Target, an HTH arsR-type domain-containing protein from Actinomycetes: MPDSVSPSPHQLRALAHPARLRMLGLLRAHGPQTASSLAQQLGLNTGATSYHLRQLAQHGFIEDDPGRGNGRERWWRAKHTSTTVDAEEVSTPQERDQVEAYLQTVVTIYQQQLQRAVEERPLLPAPWRRASTFSDFHHRLTPEHAEQLTAKLEEWLSGLPEDDDPSAARFVVQISAFPYPGAVPPRDDLPEDDLPEDN

Starting design, an 85-residue minibinder: GPLTPKEEKRARLEEQAQRARETLIMNKLDATNTFEFVLKAYQANPGSASKEDYELLISLYQRQMARAQAEFDAAMAVINEEMRQ

A model of the two together, with the target as the first chain:
């Protein structure tokens, strides 16, 4: 089973909807579900939920779960455990806008979850407060070493086993790693093959 | 036929408004679910929660509901201004 997917910019644009990201997340975390079940969990109507699920399926993020059909409702399952933005260079302004729309949606959801986690922290039992962290790290890294770091983090997290214990809870780890904003010179826009040969 | 540039802008802004409405609904339900979950845990273990714990729970719920509404209002203000051009 694939641990992650690196969707095209067009596919990523389909995830630039908070409801769709929430639905995909619930399917990844809890396994196959119906539109009715997801609608109830999110407080949305079933029609809107069905539309979002069909969009996710059309773009390759979820699929029919053939082992659960009873003829009355369609069951959906996630095809992958996580989504990764590919390092490959986008070639058009439209593709760039599509990737940005996705990332903006992710940032919005991350910010909401972080705010809730901070607010709920005084209510957590001590073991859960000890397990939780709100940390940031700064290092001088080359692009090559930064890439190695993010790849290793993703590998470790994607391989974690699930606990089958009543004391277990859905534990969230969000990763955002990037050069400090404004610290890297912009890319050169002039293609080198456009320079005339002087002589 | 195909949409004009003004019709495409209106369609995108209407989609953004719908996203904002769905987000508000989901965020308020999250706040309600957190409140009910913690309250149920307190009731299942009588004496496990002080008056201060109940006050904190109520305050958390109120802050989460207010923030969900404020974020929605801010999103709609931006959308409505863009709609007017």

The site had two parts. Binder helix 1 lay across a largely nonpolar target patch formed by Pro18, Ala19, Leu42 and Leu44, and reached the target's charged Arg22, Arg116 and Glu120. Binder helix 2 ran along the target's helical stretch from Gln112 to Leu123.

All structures and outcomes here were computed predictions, not laboratory measurements. Each variant was made by substitution in the incumbent, the best binder so far, and compared with it.

The combination of p.Asn27Arg, p.Leu60Phe and p.Gln64His was predicted to be severely damaging. In the starting design, Leu60 rested against target Glu119 and Glu120, Gln64 hydrogen-bonded to target Glu120, and Asn27 grazed target Arg22 and Gln112. The variant could not be placed reliably on the target, so there were no new contacts to explain the loss.

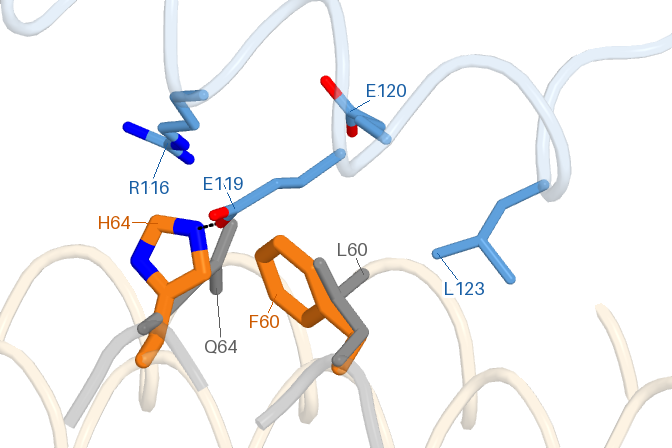
Substitutions p.Leu60Phe and p.Gln64His, with old side chains gray, new ones orange, and target Arg116, Glu119, Glu120 and Leu123 blue. The close-ups each come from a single predicted structure, whose polar contacts are dashed; the text counts only contacts that most of the models share.

A predicted gain came from p.Arg19Met, p.Leu56Ala and p.Glu71Gln, and this variant became the incumbent. Binder Arg19 had hydrogen-bonded to target His17 and the Ala16 backbone, but sat near the target's like-charged Arg13. Met19 instead packed against target His17 and Pro18, while binder Glu15 gained a salt bridge to Arg13. Relief of repulsion plausibly helped, although the more peripheral changes at 56 and 71 could have contributed.

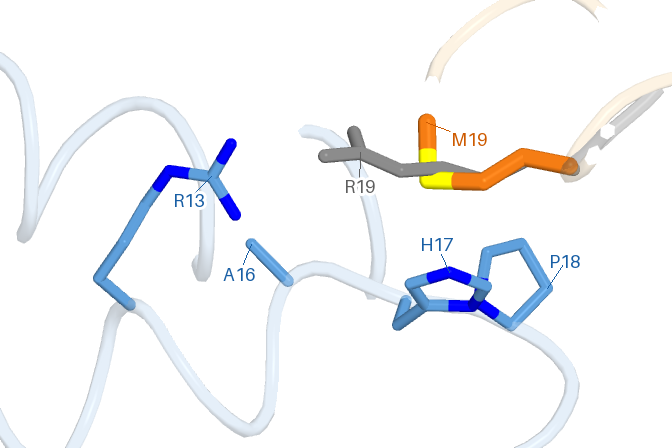
Substitution p.Arg19Met beside target Arg13, Ala16, His17 and Pro18.

On its own, p.Met19Leu was predicted to be damaging. Both side chains lay against target His17 and Pro18, so the contacts did not explain the difference. Flexible, unbranched methionine may have fitted that surface more closely.

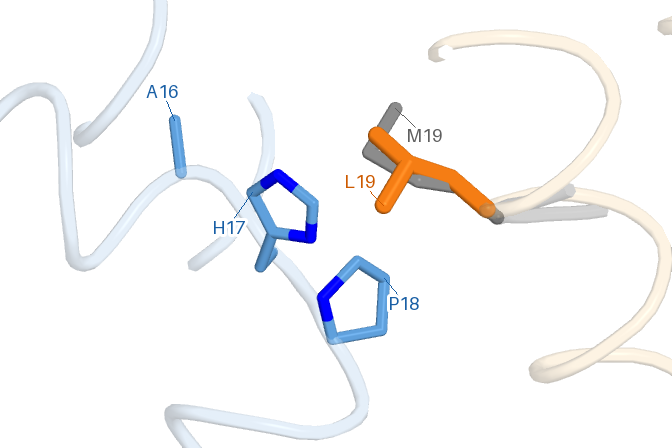
Substitution p.Met19Leu with target Ala16, His17 and Pro18.

Together, p.Met26Ile, p.Asp30Trp and p.Thr34Tyr gave a predicted loss. Ile26 lacked methionine's contact with target Pro18, Trp30 gave up salt bridges to target Arg22 and Arg116, and neither Tyr34 nor binder Gln64 kept a hydrogen bond to target Glu120. Aromatic packing and a new hydrogen bond from binder Asn27 to target Arg116 apparently did not compensate.

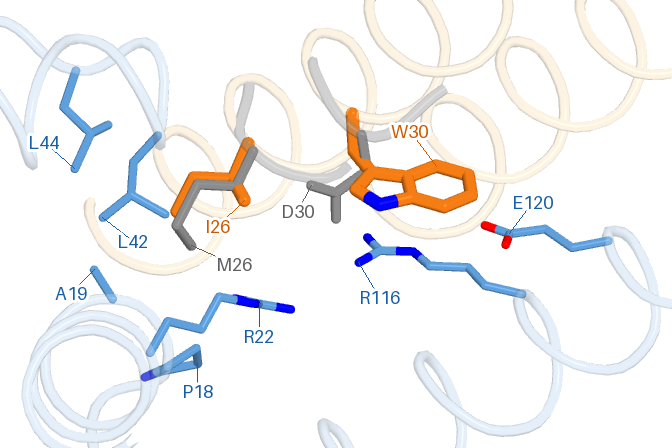
Substitutions p.Met26Ile and p.Asp30Trp among target Pro18, Arg22, Arg116 and Glu120.

The variant carrying p.Met19Ser, p.Met26Lys and p.Asp30Gln showed a large predicted loss, and its position on the target was uncertain. The old contacts suggested possible causes: less packing against target His17 and Pro18, a charge introduced into the nonpolar patch, and no acid to pair with target Arg22 and Arg116.

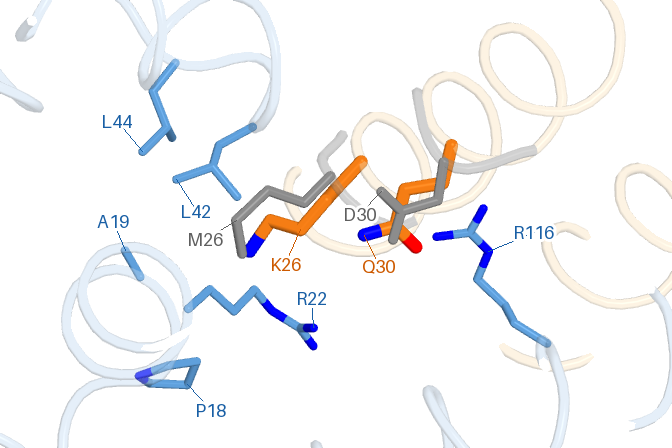
Substitutions p.Met26Lys and p.Asp30Gln with target Pro18, Arg22, Leu42, Leu44 and Arg116.

The single substitution p.Leu29His was predicted to be advantageous and was carried forward. Leucine had packed only against target Leu42. Histidine kept that contact, reached target Gly43 in place of binder Ile25, and hydrogen-bonded to the target backbone at Gln40 and Gln41. A polar ring may have suited this helix end, since backbone groups at such places often lack partners.

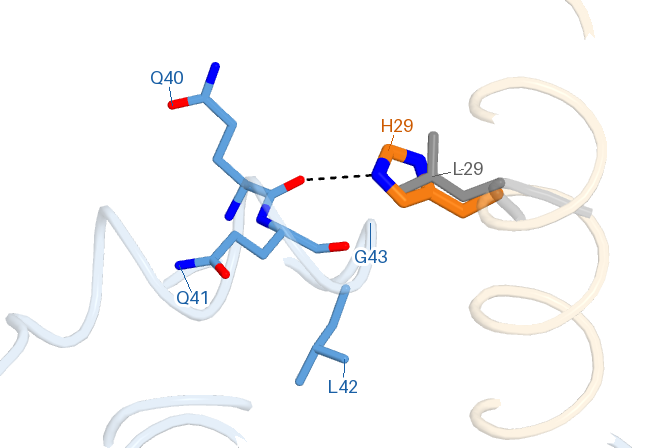
Substitution p.Leu29His beside target Gln40, Gln41, Leu42 and Gly43.

With p.Ala56Leu, p.Leu60Val and p.Arg63Lys came a predicted gain and a new incumbent. The restored Leu56 packed against target Pro122 and Leu123, where alanine had made no lasting contact. Val60 met target Glu119, Glu120 and Leu123, whereas leucine had met only Glu119 in the previous incumbent. Position 63 stayed marginal. Better coverage of target Leu123 was a reasonable explanation, though no substitution was isolated.

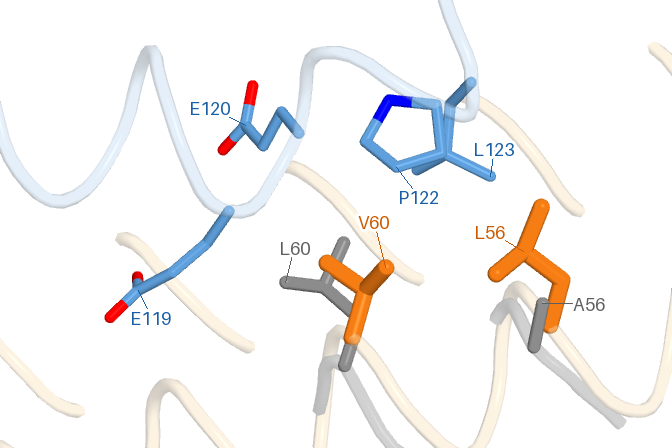
Substitutions p.Leu60Val and p.Ala56Leu with target Glu119, Glu120, Pro122 and Leu123.

Shortening an amide side chain through p.Gln71Asn was predicted to be tolerated, and the incumbent stayed. Glutamine had hydrogen-bonded to target Gln115, while asparagine only brushed it and Gln112. That bond seemed to be worth little.

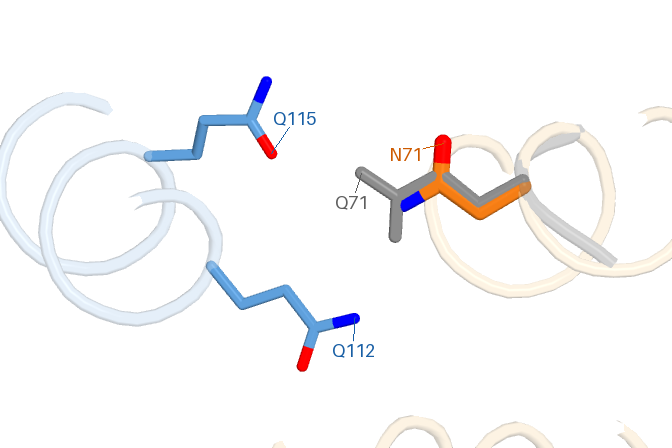
Substitution p.Gln71Asn near target Gln112 and Gln115.

For p.His29Ala, the prediction was essentially unchanged, so His29 remained. Alanine kept the contact with target Leu42 but lost the backbone hydrogen bond. Meanwhile, binder Ile25 regained target Gly43 and binder Asn33 bonded to the backbone of target Gln41, so neighbours may have taken over histidine's role.

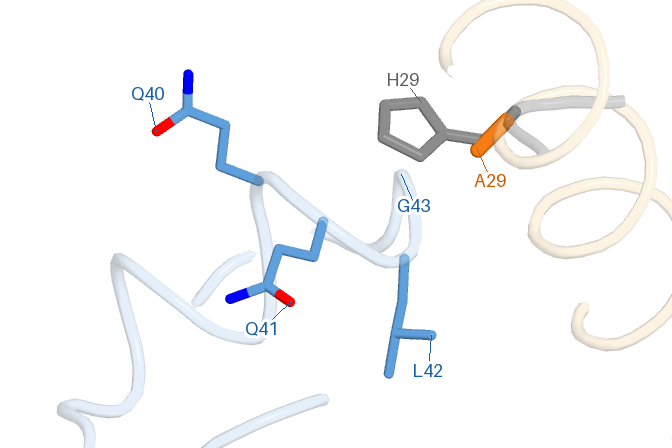
Substitution p.His29Ala with target Gln40, Gln41, Leu42 and Gly43.

Combining p.Glu22Asp, p.Asn27Tyr and p.Arg67Met was predicted to be strongly damaging. The shorter Asp22 still touched target Leu44 but no longer packed against or hydrogen-bonded to target His52. Met67 lost arginine's salt bridge to target Glu119 and hydrogen bond to Gln115. Tyr27 added packing on target Gln112, but other contacts disappeared, including the binder's salt bridge to target Arg13. The lost polar pairings were likely contributors.

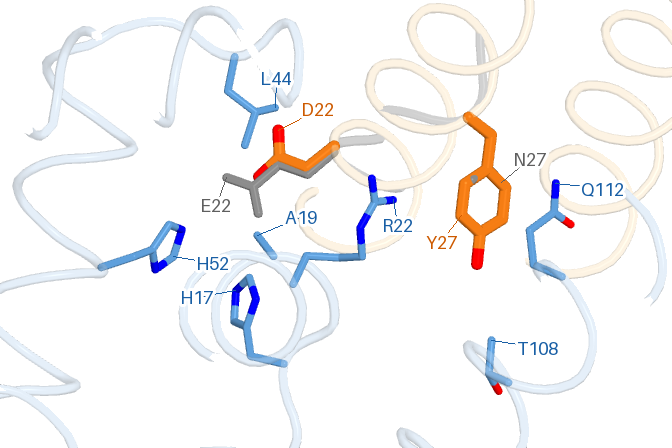
Substitutions p.Glu22Asp and p.Asn27Tyr among target Arg22, Leu44, His52 and Gln112.

The set p.Leu24Phe, p.His29Asn and p.Leu56Ala was predicted to be tolerated, without displacing the incumbent. Position 24 had no persistent target contact in either form. Asn29 behaved much like histidine, lying against target Leu42 and Gly43 and bonding to the backbone at Gln41 rather than Gln40. Ala56 gave up most of the packing on target Pro122 and Leu123, which suggested that Leu56 was dispensable.

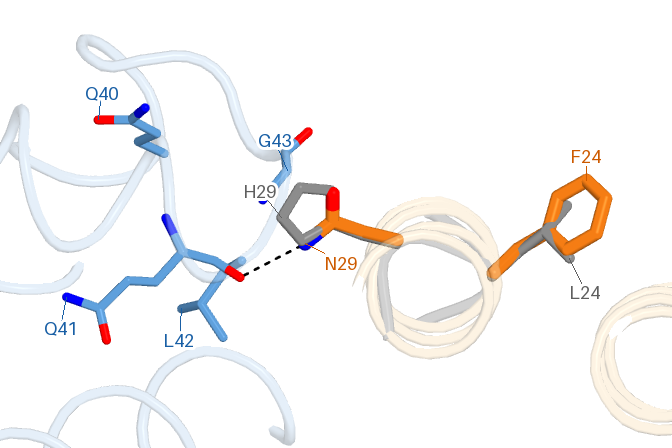
Substitutions p.His29Asn and p.Leu24Phe, shown with target Gln40 through Gly43.

A predicted loss followed p.Asp30Ser, p.Lys63Asp and p.Arg67Tyr. Ser30 lost touch with target Arg22 and Arg116, and Tyr67 leaned on target Gln115 without arginine's hydrogen bond or its salt bridge to Glu119. Position 63 remained at the fringe. Removing complementary charges from both binder helices was the likeliest cause.

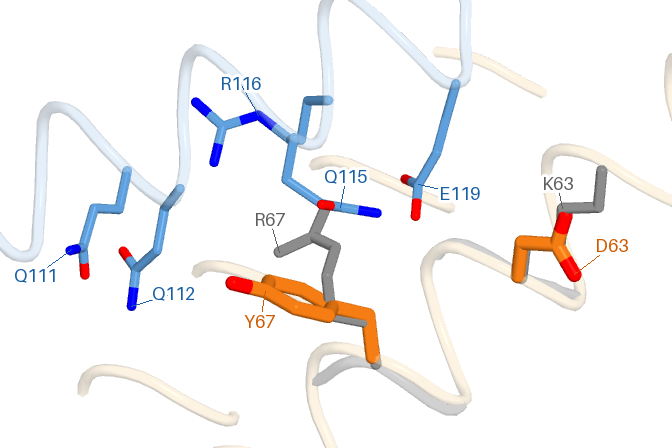
Substitutions p.Arg67Tyr and p.Lys63Asp near target Gln112, Gln115, Arg116 and Glu119.

The reversion p.Gln71Glu was predicted to be neutral and was not kept. Glutamate only skimmed target Gln111 and Gln112, and losing the hydrogen bond to target Gln115 again appeared to cost little.

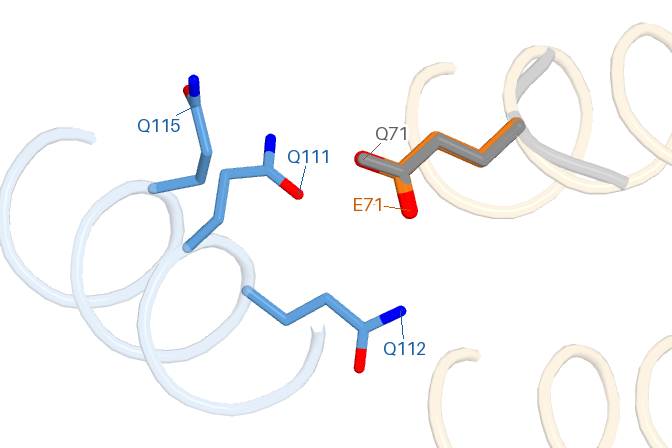
Substitution p.Gln71Glu with target Gln111, Gln112 and Gln115.

Introducing p.Met26Leu, p.Asn27Asp and p.Thr34Arg produced a large predicted loss. Leu26 retained target Ala19, Leu42 and Leu44 but lost Pro18 and Arg22, and binder Met19 also slipped off Pro18. Arg34 exchanged threonine's hydrogen bond for a salt bridge with target Glu120, while Asp27 hardly engaged the target. Uncovering Pro18 may have mattered, and an added salt bridge was no guarantee of improvement.

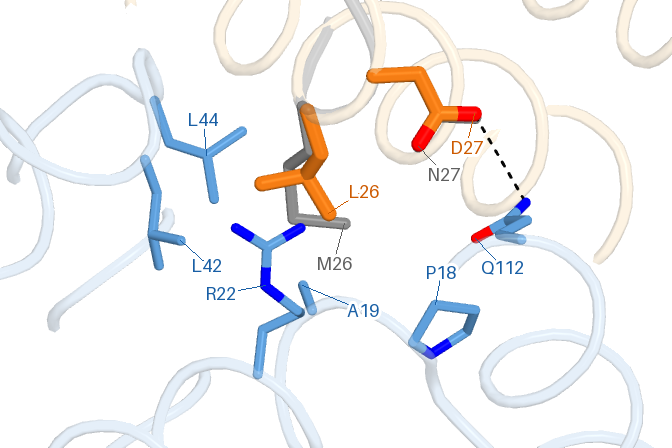
Substitutions p.Met26Leu and p.Asn27Asp among target Pro18, Ala19, Arg22, Leu42, Leu44 and Gln112.

Little predicted change accompanied p.Ile25Val, and the incumbent stood. Isoleucine had packed against target Leu44, whereas valine made only glancing contact with that loop. This packing was apparently secondary.

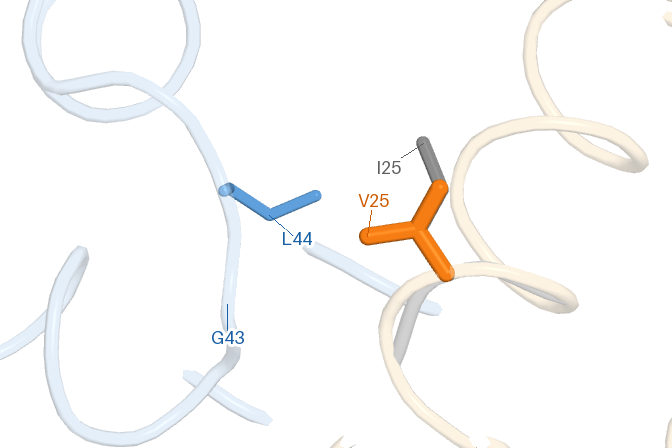
Substitution p.Ile25Val beside target Gly43 and Leu44.

The substitution p.Val60Arg was predicted to be damaging. Valine had nestled against target Glu119, Glu120 and Leu123. Arginine kept only Leu123 and formed no salt bridge with either glutamate, which suggested that fit mattered more here than opposite charge.

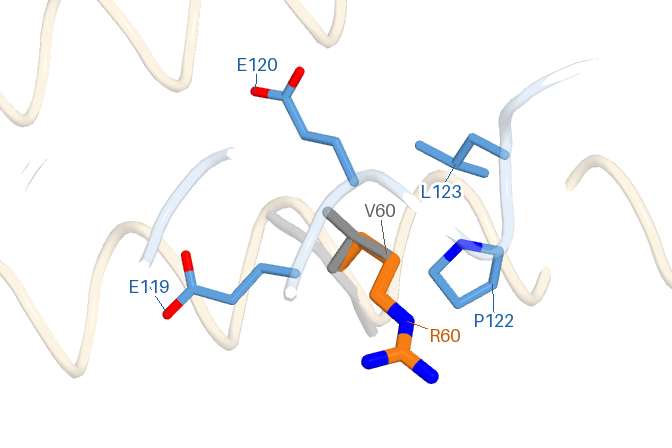
Substitution p.Val60Arg with target Glu119, Glu120, Pro122 and Leu123.

The best design overall carried p.Arg19Met, p.Leu29His, p.Leu60Val, p.Arg63Lys and p.Glu71Gln. It represented a large predicted gain over the start, and its interface was modelled with confidence.

Its sequence: GPLTPKEEKRARLEEQAQMARETLIMNKHDATNTFEFVLKAYQANPGSASKEDYELLISVYQKQMARAQAQFDAAMAVINEEMRQ

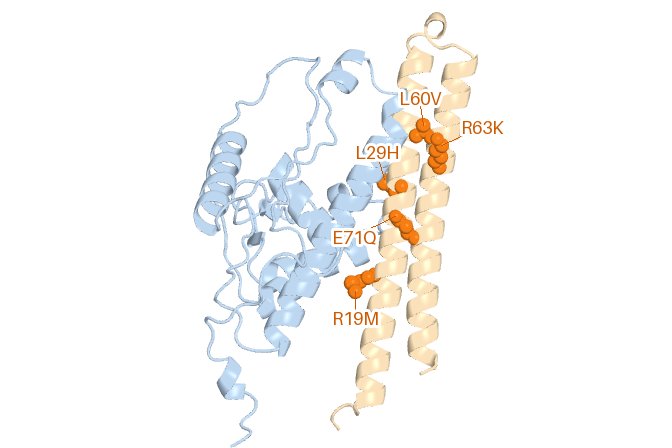
The whole final complex, with the target pale blue, the binder pale orange, and side chains that differ from the start as orange spheres.

On binder helix 1, the predictions favored methionine at 19, against target His17 and Pro18, and at 26, across the nonpolar patch. Around these they favored matched polar groups: Glu22, long enough to reach target His52; Asp30, paired with target Arg22 and Arg116; and Thr34, bonded to target Glu120. On helix 2, they favored a compact nonpolar residue such as valine at 60, and Arg67 against target Gln115 and Glu119. The evidence for positions 22, 26, 30, 34 and 67 came only from combined substitutions, so their individual weights remained uncertain.

At binder position 29, histidine was preferred to leucine, although variants with alanine or asparagine did about as well as histidine. Positions 24, 25, 56 and 71 allowed some freedom. The predictions argued against leucine at 19 and arginine at 60 and, less directly, against a positive charge near target Arg13, a branched or charged residue at 26, and giving up the salt bridges at 30 and 67.